# Shaping a nanobody against a Bacteroides DUF3791 protein

The target is a DUF3791 domain-containing protein from Bacteroides, possibly a single domain of it.

Target sequence: MERNFEFSETESRLAFAALCVECAAKRLGCTAGDMYRRMKRVGLIQQIARQLDPLHTQSREYVTQDIVNAVQRLEAQQGIEYKGKKSC

Starting nanobody (both chains numbered sequentially): QVQLQESGGGLVQAGGSLRLSCTASGRTFSIREMGWFRQAPGKEREFVATVFWRLGITDYADSVKGRFTISRDNAKNTVYLQMNSLKPEDTAVYYCAATGDGRLLTTSSYDYWGQGTQVTVSS

In silico complex, binder last:
């Protein structure tokens, strides 16, 4: 028995998480590496990687805005503050 | 225009459980995030839990992690707060809050608030 579908599901989860990072980075004007670290700091990467998937059918623009809002909301709730304009 | 109505509050003994509900009406298509805050007498309102409507991302205050669970029912435009292992310190008025439809890259804030439901946890 071949395991073709296992690779597709895992790849889909990873691709979605990577897309979220890249879209948020582009929206905020910073590198994907910086955006990844920012999202990881507040626990967002782990939650995205858990396949919160019914939203894959949503437009990229809507998902990107929700990711940016989630980063900012989680930072505010954890008392993290950024001063001035920063590349992330 | 979004209206929020909480229910499910009441009196419970320490160690007990309650489930709060918050139903949204009006322009509910604009809601992106819903959550719960609480305020005890003489204290500032504090964050309890939040859920993003589309992503399902959640966050909890440290004081309630492991005891409270936020969930949503999209079909009913309702968010729930399951509160287990309640302590007297959880006594407060619990407010439902929601964010509107924002597309700007700014710090998010809660635009809509319910009127609150009292939760009292006795020793």
């Amino acid at each position: 028995m071949e395991r073709n579908f296992e690779f597709s599901e895992t790849e889909s989860r990873l691709a979605f998480a990577a897309l979220c990072v890249e879209c948020a980075a582009k929206r905020l004007g910073c590198t994907a590496g910086d955006m990844y670290r920012r999202m990881k700091r507040v626990g967002l990467i782990q939650q995205i990687a858990r396949q919160l998937d019914p939203l894959h059918t949503q437009s990229r623009e809507y998902v990107t805005q929700d990711i940016v809002n989630a980063v900012q909301r989680l930072e505010a709730q954890q008392g993290i503050e950024y001063k001035g304009k920063k590349s992330c | 225009q979004v209206q929020l109505q909480e229910s499910g509050g009441g009196l419970v003994q320490a160690g007990g459980s309650l489930r709060l509900s918050c139903t949204a009406s009006g322009r509910t298509f604009s809601i992106r995030e819903m959550g719960w805050f609480r305020q005890a007498p003489g204290k500032e309102r504090e964050f309890v839990a939040t859920v993003f409507w589309r992503l399902g991302i959640t966050d909890y205050a440290d004081s309630v992690k492991g005891r409270f669970t936020i969930s949503r029912d999209n079909a009913k435009n309702t968010v729930y707060l399951q509160m287990n292992s309640l302590k007297p310190e959880d006594t407060a008025v619990y407010y439902c809050a929601a964010t509107g439809d924002g597309r700007l890259l700014t710090t998010s804030s809660y635009d809509y608030w319910g009127q609150g439901t009292q939760v009292t946890v006795s020793s």

All structures and binding effects here are computed, and only experiments could confirm them.

## CDR2 and CDR3 against the target's helices

Trial 1 made the binder substitutions Ile57Arg, Thr99Arg, Thr106Val and Tyr110Arg. Ile57 had packed against target Leu44 and Gln47. Tyr110 rested on target Arg73, Thr99 grazed it, and Thr106 had no steady contact. The set was predicted to render the binder far less potent than the starting design. No reliable pose emerged, perhaps because positive charge had arrived beside both a greasy leucine and another arginine.

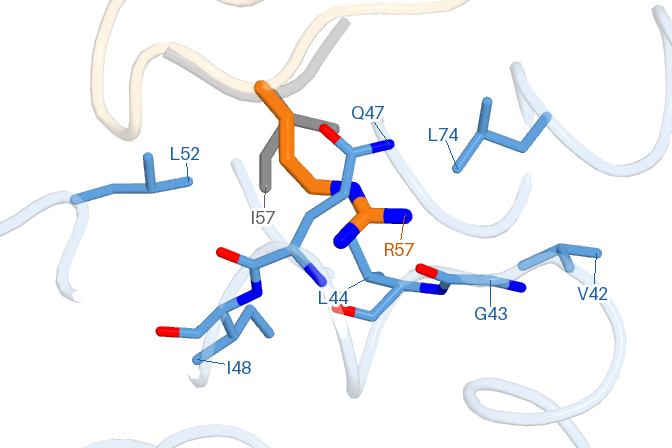
Ile57Arg overlaid on the earlier pose near target Leu44, Gln47 and Leu74, with the old side chain gray, the new one orange and target residues blue. These views use one predicted model apiece and draw its polar contacts as dashes; the text goes by what most predictions agree on, which may be fewer bonds.

Trial 2 combined Arg54Val, Gly102Tyr, Leu105Tyr and Thr107Ser. Arg54 had leaned on target Tyr62, while the other three only brushed the target around Gln65, Asn69 and Gln72. When introduced into this binder, they had little effect on predicted binding, and the starting design remained the running best. Val54 touched target Gln58 and Tyr62, both new tyrosines packed on target Asn69, and Tyr102 hydrogen-bonded to target Asp66. Extra contacts evidently did not guarantee a gain.

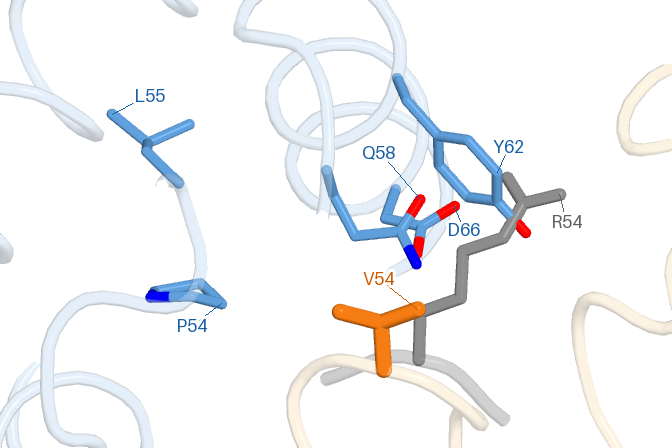
Arg54Val beside target Leu55, Gln58 and Tyr62.

Trial 3 tried Phe52Arg, Gly56Trp, Ser108Thr and Ser109Asn. Phe52 had lain across target Asn69, Ala70 and Arg73, Gly56 skimmed target Gln47, and both serines skimmed target Arg73. After these substitutions, the modelled binder held on far more loosely than the running best. It had no convincing pose. Losing a flat ring against the helix may have hurt, as may replacing a flexible glycine with tryptophan.

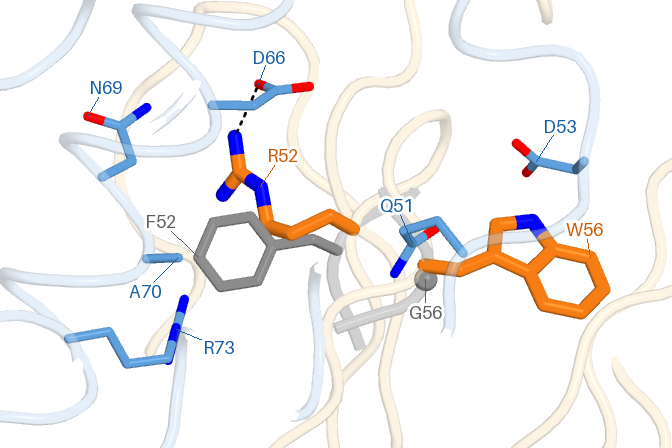
Phe52Arg and Gly56Trp with target Gln51, Asn69, Ala70 and Arg73.

Trial 4 brought Phe52Trp, Arg54Ile, Ile57Leu and Leu104Gly. The first three positions had touched the target's Asn69–Arg73 stretch, Tyr62, and Leu44 and Gln47, respectively, while Leu104 grazed target Gln65 and Asn69. Introducing them raised predicted binding, and this became the running best.

The pose shifted. Trp52 kept the old ring's partners and added target Asp66, Ile54 nestled against target Pro54, Leu55, Gln58 and Tyr62, and Leu57 met target Gln47 and Leu74. A broader ring and a nonpolar branch plausibly covered this surface better, though no substitution can take the credit alone.

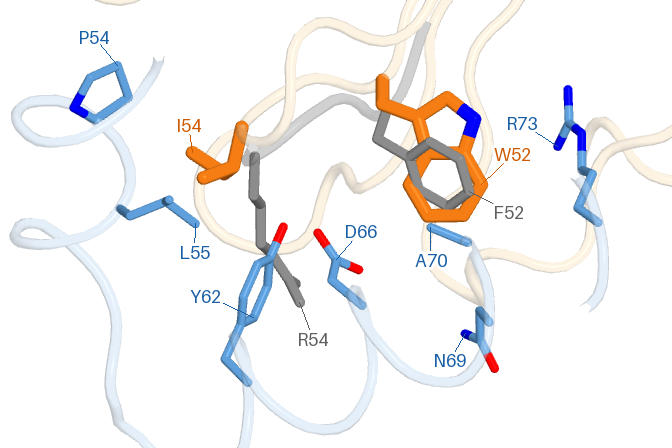
Phe52Trp and Arg54Ile against target Pro54, Leu55, Tyr62, Asp66, Ala70 and Arg73.

## Around the target's Asp66 and Ile67

Trial 5 made Arg32Glu, Leu55Phe, Leu57Met and Leu105Ile. Arg32 had formed a salt bridge with target Asp66, packed on target Tyr62 and hydrogen-bonded to its backbone. Binder Leu55 sat on target Leu55, Asp66 and Ile67, Leu57 on target Gln47 and Leu74, and Leu105 just reached target Arg73. With these changes, the model appeared to bind far less tightly. It found no dependable pose, and a glutamate facing an aspartate would be expected to turn attraction into repulsion.

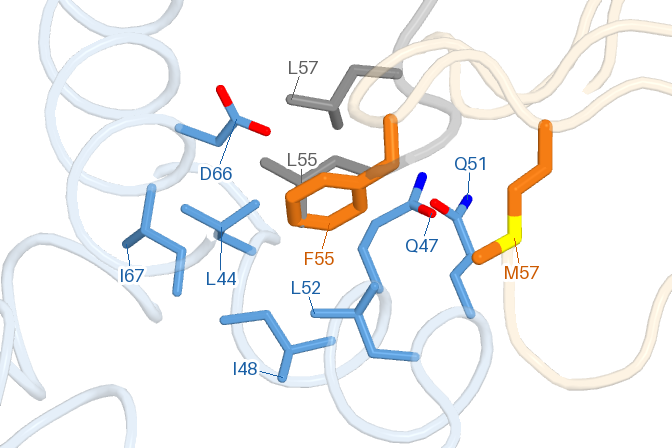
Leu55Phe and Leu57Met near target Leu44, Gln47, Ile48 and Ile67.

Trial 6 combined Arg32Tyr, Leu55Ile, Asp59Trp and Leu105Ile. Besides those same contacts at 32, 55 and 105, it involved Asp59's hydrogen bond to target Gln77. The combination was predicted to leave the binder much less potent than the running best. The pose was unresolved. Tyrosine cannot make the salt bridge, and tryptophan is a bulky stand-in for aspartate, so either could have contributed.

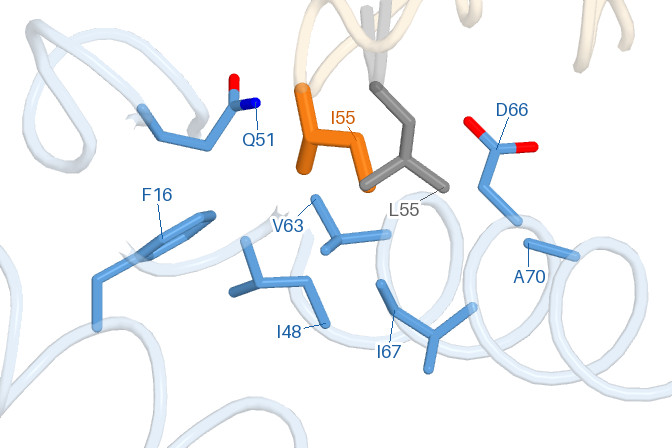
Leu55Ile among target Ile48, Val63, Asp66 and Ile67.

Trial 7 rewrote a stretch of CDR2 with Ile54Val, Leu55Gln, Gly56Pro and Leu57Val. Ile54 had packed around target Tyr62, Leu55 on target Ile67 and Leu57 on target Leu74, while the backbones at 55 and 56 hydrogen-bonded to target Gln47. Once introduced, these substitutions severely impaired predicted binding. No trustworthy pose remained. Glutamine probably suited the nonpolar patch poorly, and proline restricts the backbone and lacks an amide hydrogen.

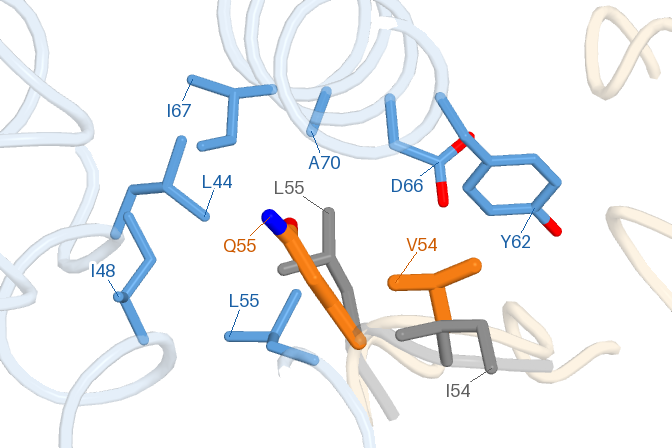
Ile54Val and Leu55Gln laid onto the earlier pose near target Leu55, Tyr62 and Ile67.

Trial 8 paired Arg32Asn, at the salt bridge to target Asp66, with Leu57Asn, at the contact with target Gln47 and Leu74. Afterwards, the binder was expected to hold on far more loosely than the running best. Its placement was uncertain. Asparagine probably lacked the reach and charge for one site and the hydrophobicity for the other.

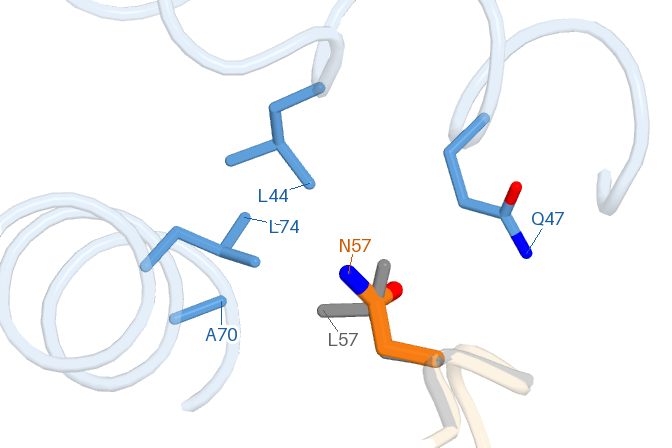
Leu57Asn laid onto the earlier pose beside target Leu44, Gln47 and Leu74.

Trial 9 made Leu55Ile, Leu57Val, Arg103Lys and Leu105Arg. The CDR2 leucines had packed around target Ile67 and Leu74, while Arg103 and Leu105 only grazed target Arg73. Introducing the set strengthened predicted binding, making it the running best.

Ile55 packed on target Asp66 and Ile67, Val57 on target Leu44 and Gln47, and Arg105 reached out to hydrogen-bond with target Gln77, a bond Asp59 lost. Binder Ile54 gained a backbone-to-backbone hydrogen bond with target Asp53, and Phe29's backbone bonded to target Gln58. Compact branched side chains may have let CDR2 settle differently. Both Ile55 and Val57 had appeared in losing sets, a reminder that a substitution's company matters.

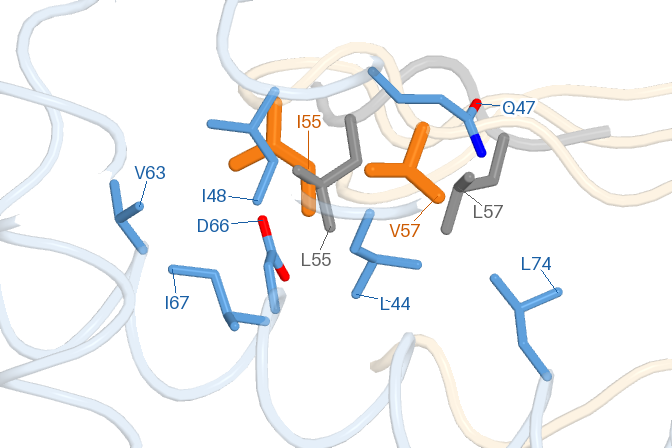
Leu55Ile and Leu57Val against target Leu44, Gln47, Asp66 and Ile67.

## The loops flanking CDR2's contacts

Trial 10 tried Phe29Ile, Arg32Ile, Gly102Ser and Gly104Phe. Phe29's backbone had bonded to target Gln58, Arg32 held target Tyr62 and Asp66, Gly102's backbone bonded to target Arg73, and Gly104 brushed that arginine. With these substitutions, the modelled binder appeared to bind much less tightly. It had no clear pose. Losing the salt bridge was a likely cause, though the CDR3 changes could have added to it.

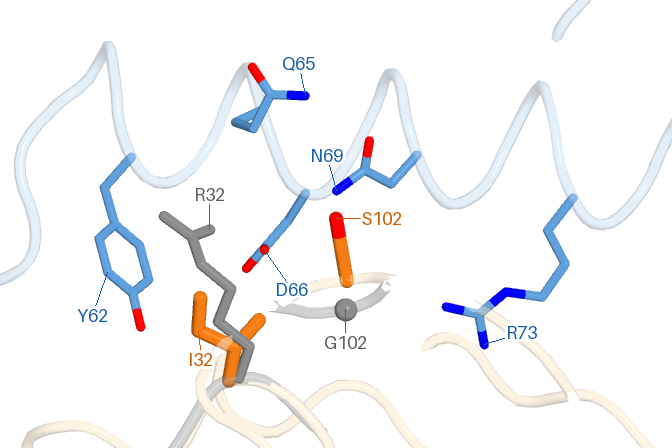
Arg32Ile and Gly102Ser laid onto the earlier pose near target Tyr62, Asp66 and Arg73.

Trial 11 combined Gly56Lys, Thr58Ser, Asp59Ile and Gly102Ala. Gly56 had skimmed target Gln47 and Gln51, Thr58 bonded to target Gln47 through backbone and side chain, Asp59 lay on target Leu74, and Gly102 bonded to target Arg73. Together they were predicted to make the binder far less potent.

Lys56 packed on target Gln51 and Ile59 on target Leu74, but Ser58 kept only its backbone bond and Ala102 lost its own. New hydrogen bonds formed to target Arg73 and Gln77, while those to target Gln51, Asp53 and Gln58 vanished. The binder seemed to have traded away its grip on the target's loop.

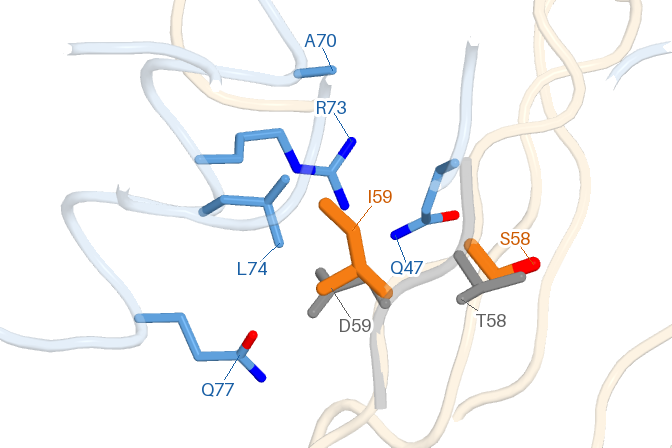
Asp59Ile and Thr58Ser beside target Gln47, Arg73, Leu74 and Gln77.

Trial 12 made Ser30Gly and Asp101Thr, where the old residues had only brushed target Tyr62 and Asn69, respectively. In this binder, the pair sharply impaired predicted binding. Gly30 still grazed target Tyr62 and Thr101 had no steady contact, which explains little. The backbone bonds from binder Phe29 and Ile54 disappeared, however, suggesting an indirect effect on loop shape.

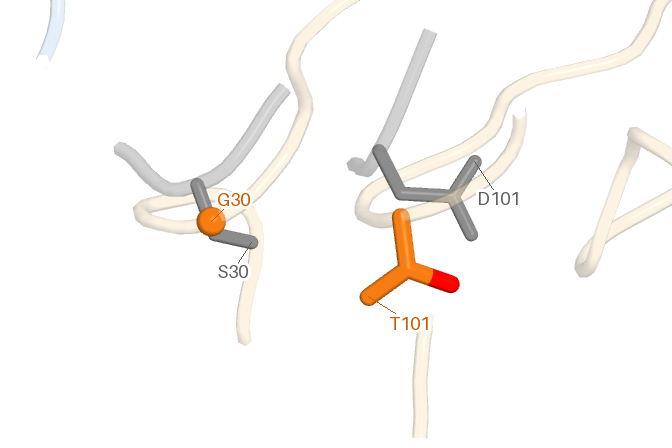
Ser30Gly and Asp101Thr, with no target residue close enough to draw.

Trial 13 brought Arg32His, Ile54Gln, Ile55Trp and Thr58Gln. Arg32 had paired with target Asp66, Ile54 packed on target His56 and Gln58, Ile55 sat on target Asp66 and Ile67, and Thr58 bonded to target Gln47. After these changes, the predicted hold was far looser than that of the running best. No pose could be trusted. Histidine is short and mostly neutral, and tryptophan may have overfilled the site at 55.

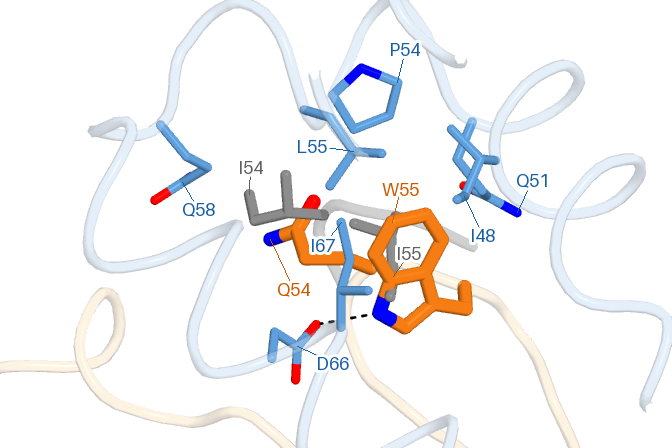
Ile55Trp and Ile54Gln near target Ile48, Leu55, Gln58 and Ile67.

Trial 14 paired Trp53Leu with Tyr110Phe, at positions that had no steady target contact in the running best. Introducing them raised predicted binding, and the variant became the running best. Leu53 only grazed target Asp53 and Phe110 stayed clear, so any benefit was probably indirect. Binder Thr50 gained a hydrogen bond to target Arg73 as Gly102 lost one, framework Asn74 bonded to target Asp53, and Ile54 packed on target Tyr62 again.

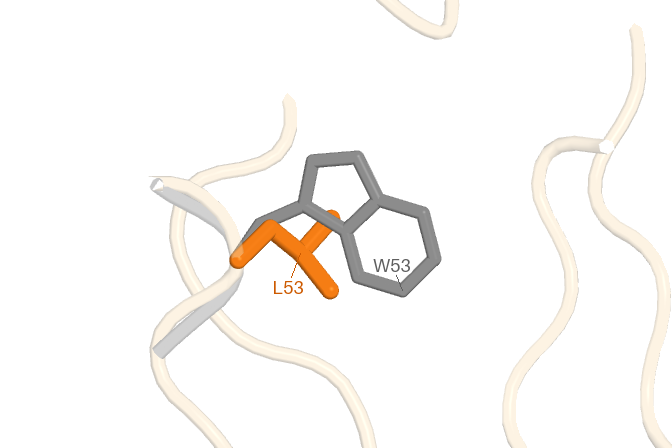
Trp53Leu, with no target residue near enough to be shown.

## From the target's Tyr62 to Arg73 and Gln77

Trial 15 tried Phe29Tyr, Arg32Ser, Ile55Leu and Gly102Ser. Arg32 had held target Tyr62 and Asp66, and Ile55 target Asp66 and Ile67. Phe29 skimmed target Gln58 and Tyr62, and Gly102 skimmed target Asn69 and Arg73. With this set, the model appeared to bind far less tightly. It yielded no reliable pose. Leucine at 55 had been workable earlier, making the lost arginine a stronger suspect.

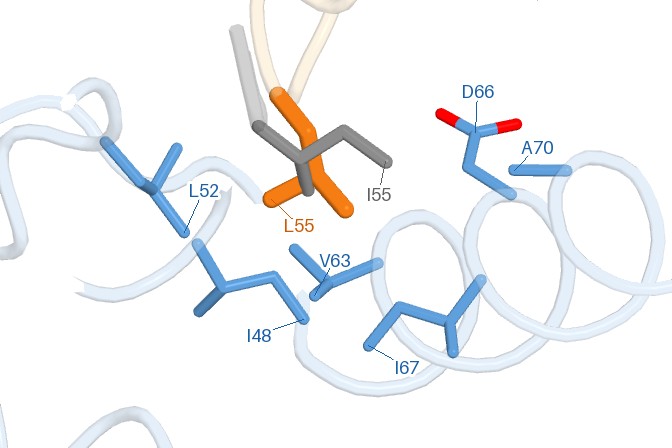
Ile55Leu among target Ile48, Val63, Asp66 and Ile67.

Trial 16 made Ser30Thr, Glu33Thr, Gly104Leu and Arg105Trp. Ser30 had grazed target Tyr62. Glu33 formed a salt bridge with target Arg73, Gly104's backbone bonded to it, and Arg105 packed on it while bonding to target Gln77. The substitutions were predicted to render the binder less potent than the running best. Trp105 still packed on target Arg73, but those polar links were gone, as was Thr50's. Packing alone apparently could not replace them.

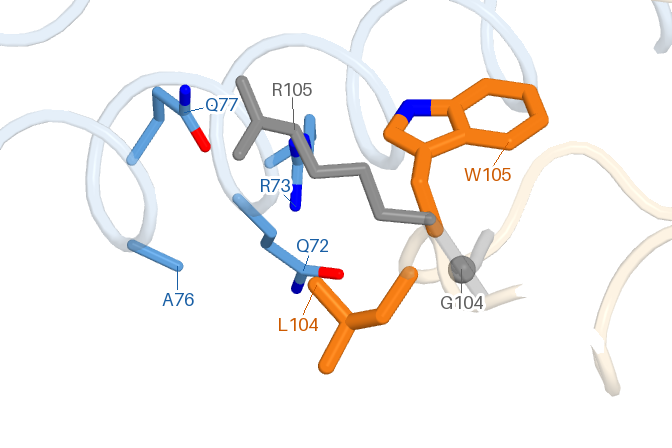
Arg105Trp and Gly104Leu beside target Gln72, Arg73, Ala76 and Gln77.

Trial 17 combined Phe29Ile, Val57Arg, Asp59Glu and Arg105Pro. Phe29 had brushed target Gln58 and Tyr62, Val57 packed on target Leu44 and Gln47, Asp59 formed a salt bridge with target Arg73, and Arg105 bonded to target Gln77. When introduced, they greatly impaired predicted binding. The pose was again unresolved. Arginine at 57 may have been too long and charged, as in trial 1, and proline could not supply Arg105's hydrogen bond.

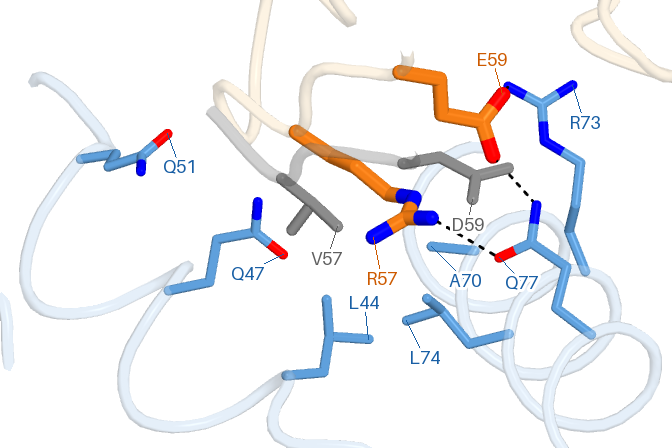
Val57Arg and Asp59Glu near target Leu44, Gln47, Arg73 and Leu74.

Trial 18 paired Ile31Leu with Ile54Tyr. Ile31 had skimmed target Tyr62, while Ile54 packed on target His56, Gln58 and Tyr62 and shared a backbone bond with target Asp53. After the change, the binder was predicted to hold on far more loosely than the running best. Leu31's backbone bonded to target Tyr62, and Tyr54 reached further, to target Phe16, Thr57 and Val63. Yet the backbone bond to target Asp53 went, along with binder Asn74's packing there, so the larger ring may have pushed the loops apart.

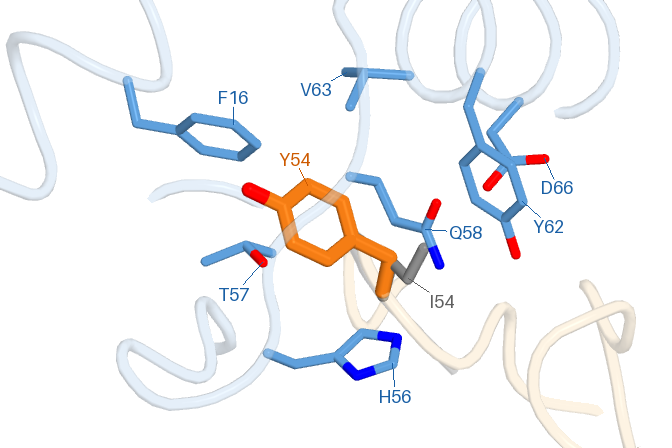
Ile54Tyr among target Phe16, His56, Gln58, Tyr62 and Val63.

## What this target wants

The overall best design came from trial 14 and carried the substitutions of trials 4, 9 and 14. It was predicted to bind far better than the start, with a confidently modelled interface.

Final sequence: QVQLQESGGGLVQAGGSLRLSCTASGRTFSIREMGWFRQAPGKEREFVATVWLIIGVTDYADSVKGRFTISRDNAKNTVYLQMNSLKPEDTAVYYCAATGDGKGRTTSSFDYWGQGTQVTVSS

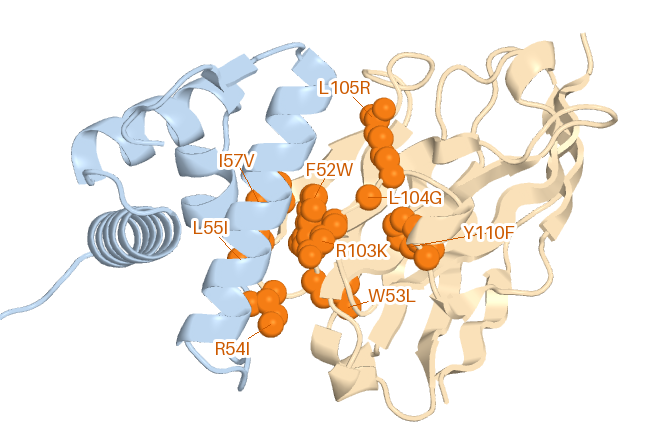
The final complex, with the target pale blue, the binder pale orange and side chains that differ from the start as orange spheres.

The predictions favor a nonpolar CDR2 core: a broad aromatic at binder position 52 across the target's Asp66–Arg73 helix, and compact branched side chains at 54, 55 and 57, facing target Tyr62, Ile67 and Leu44. Around it, they favor complementary polar groups. Binder Arg32 paired with target Asp66, and Glu33, Asp59 and Thr50 engaged target Arg73. Thr58 bonded to target Gln47, Arg105 to target Gln77, and framework Arg72 and Asn74 to target Gln51 and Asp53.

The predictions disfavor replacing Arg32 or Gly56, putting bulky rings at 54 or 55, and putting polar or charged side chains at 55 or 57, although each was only tried alongside other changes. They also favor keeping binder Ile54's backbone bond to target Asp53, since added contacts elsewhere did not appear to make up for losing it.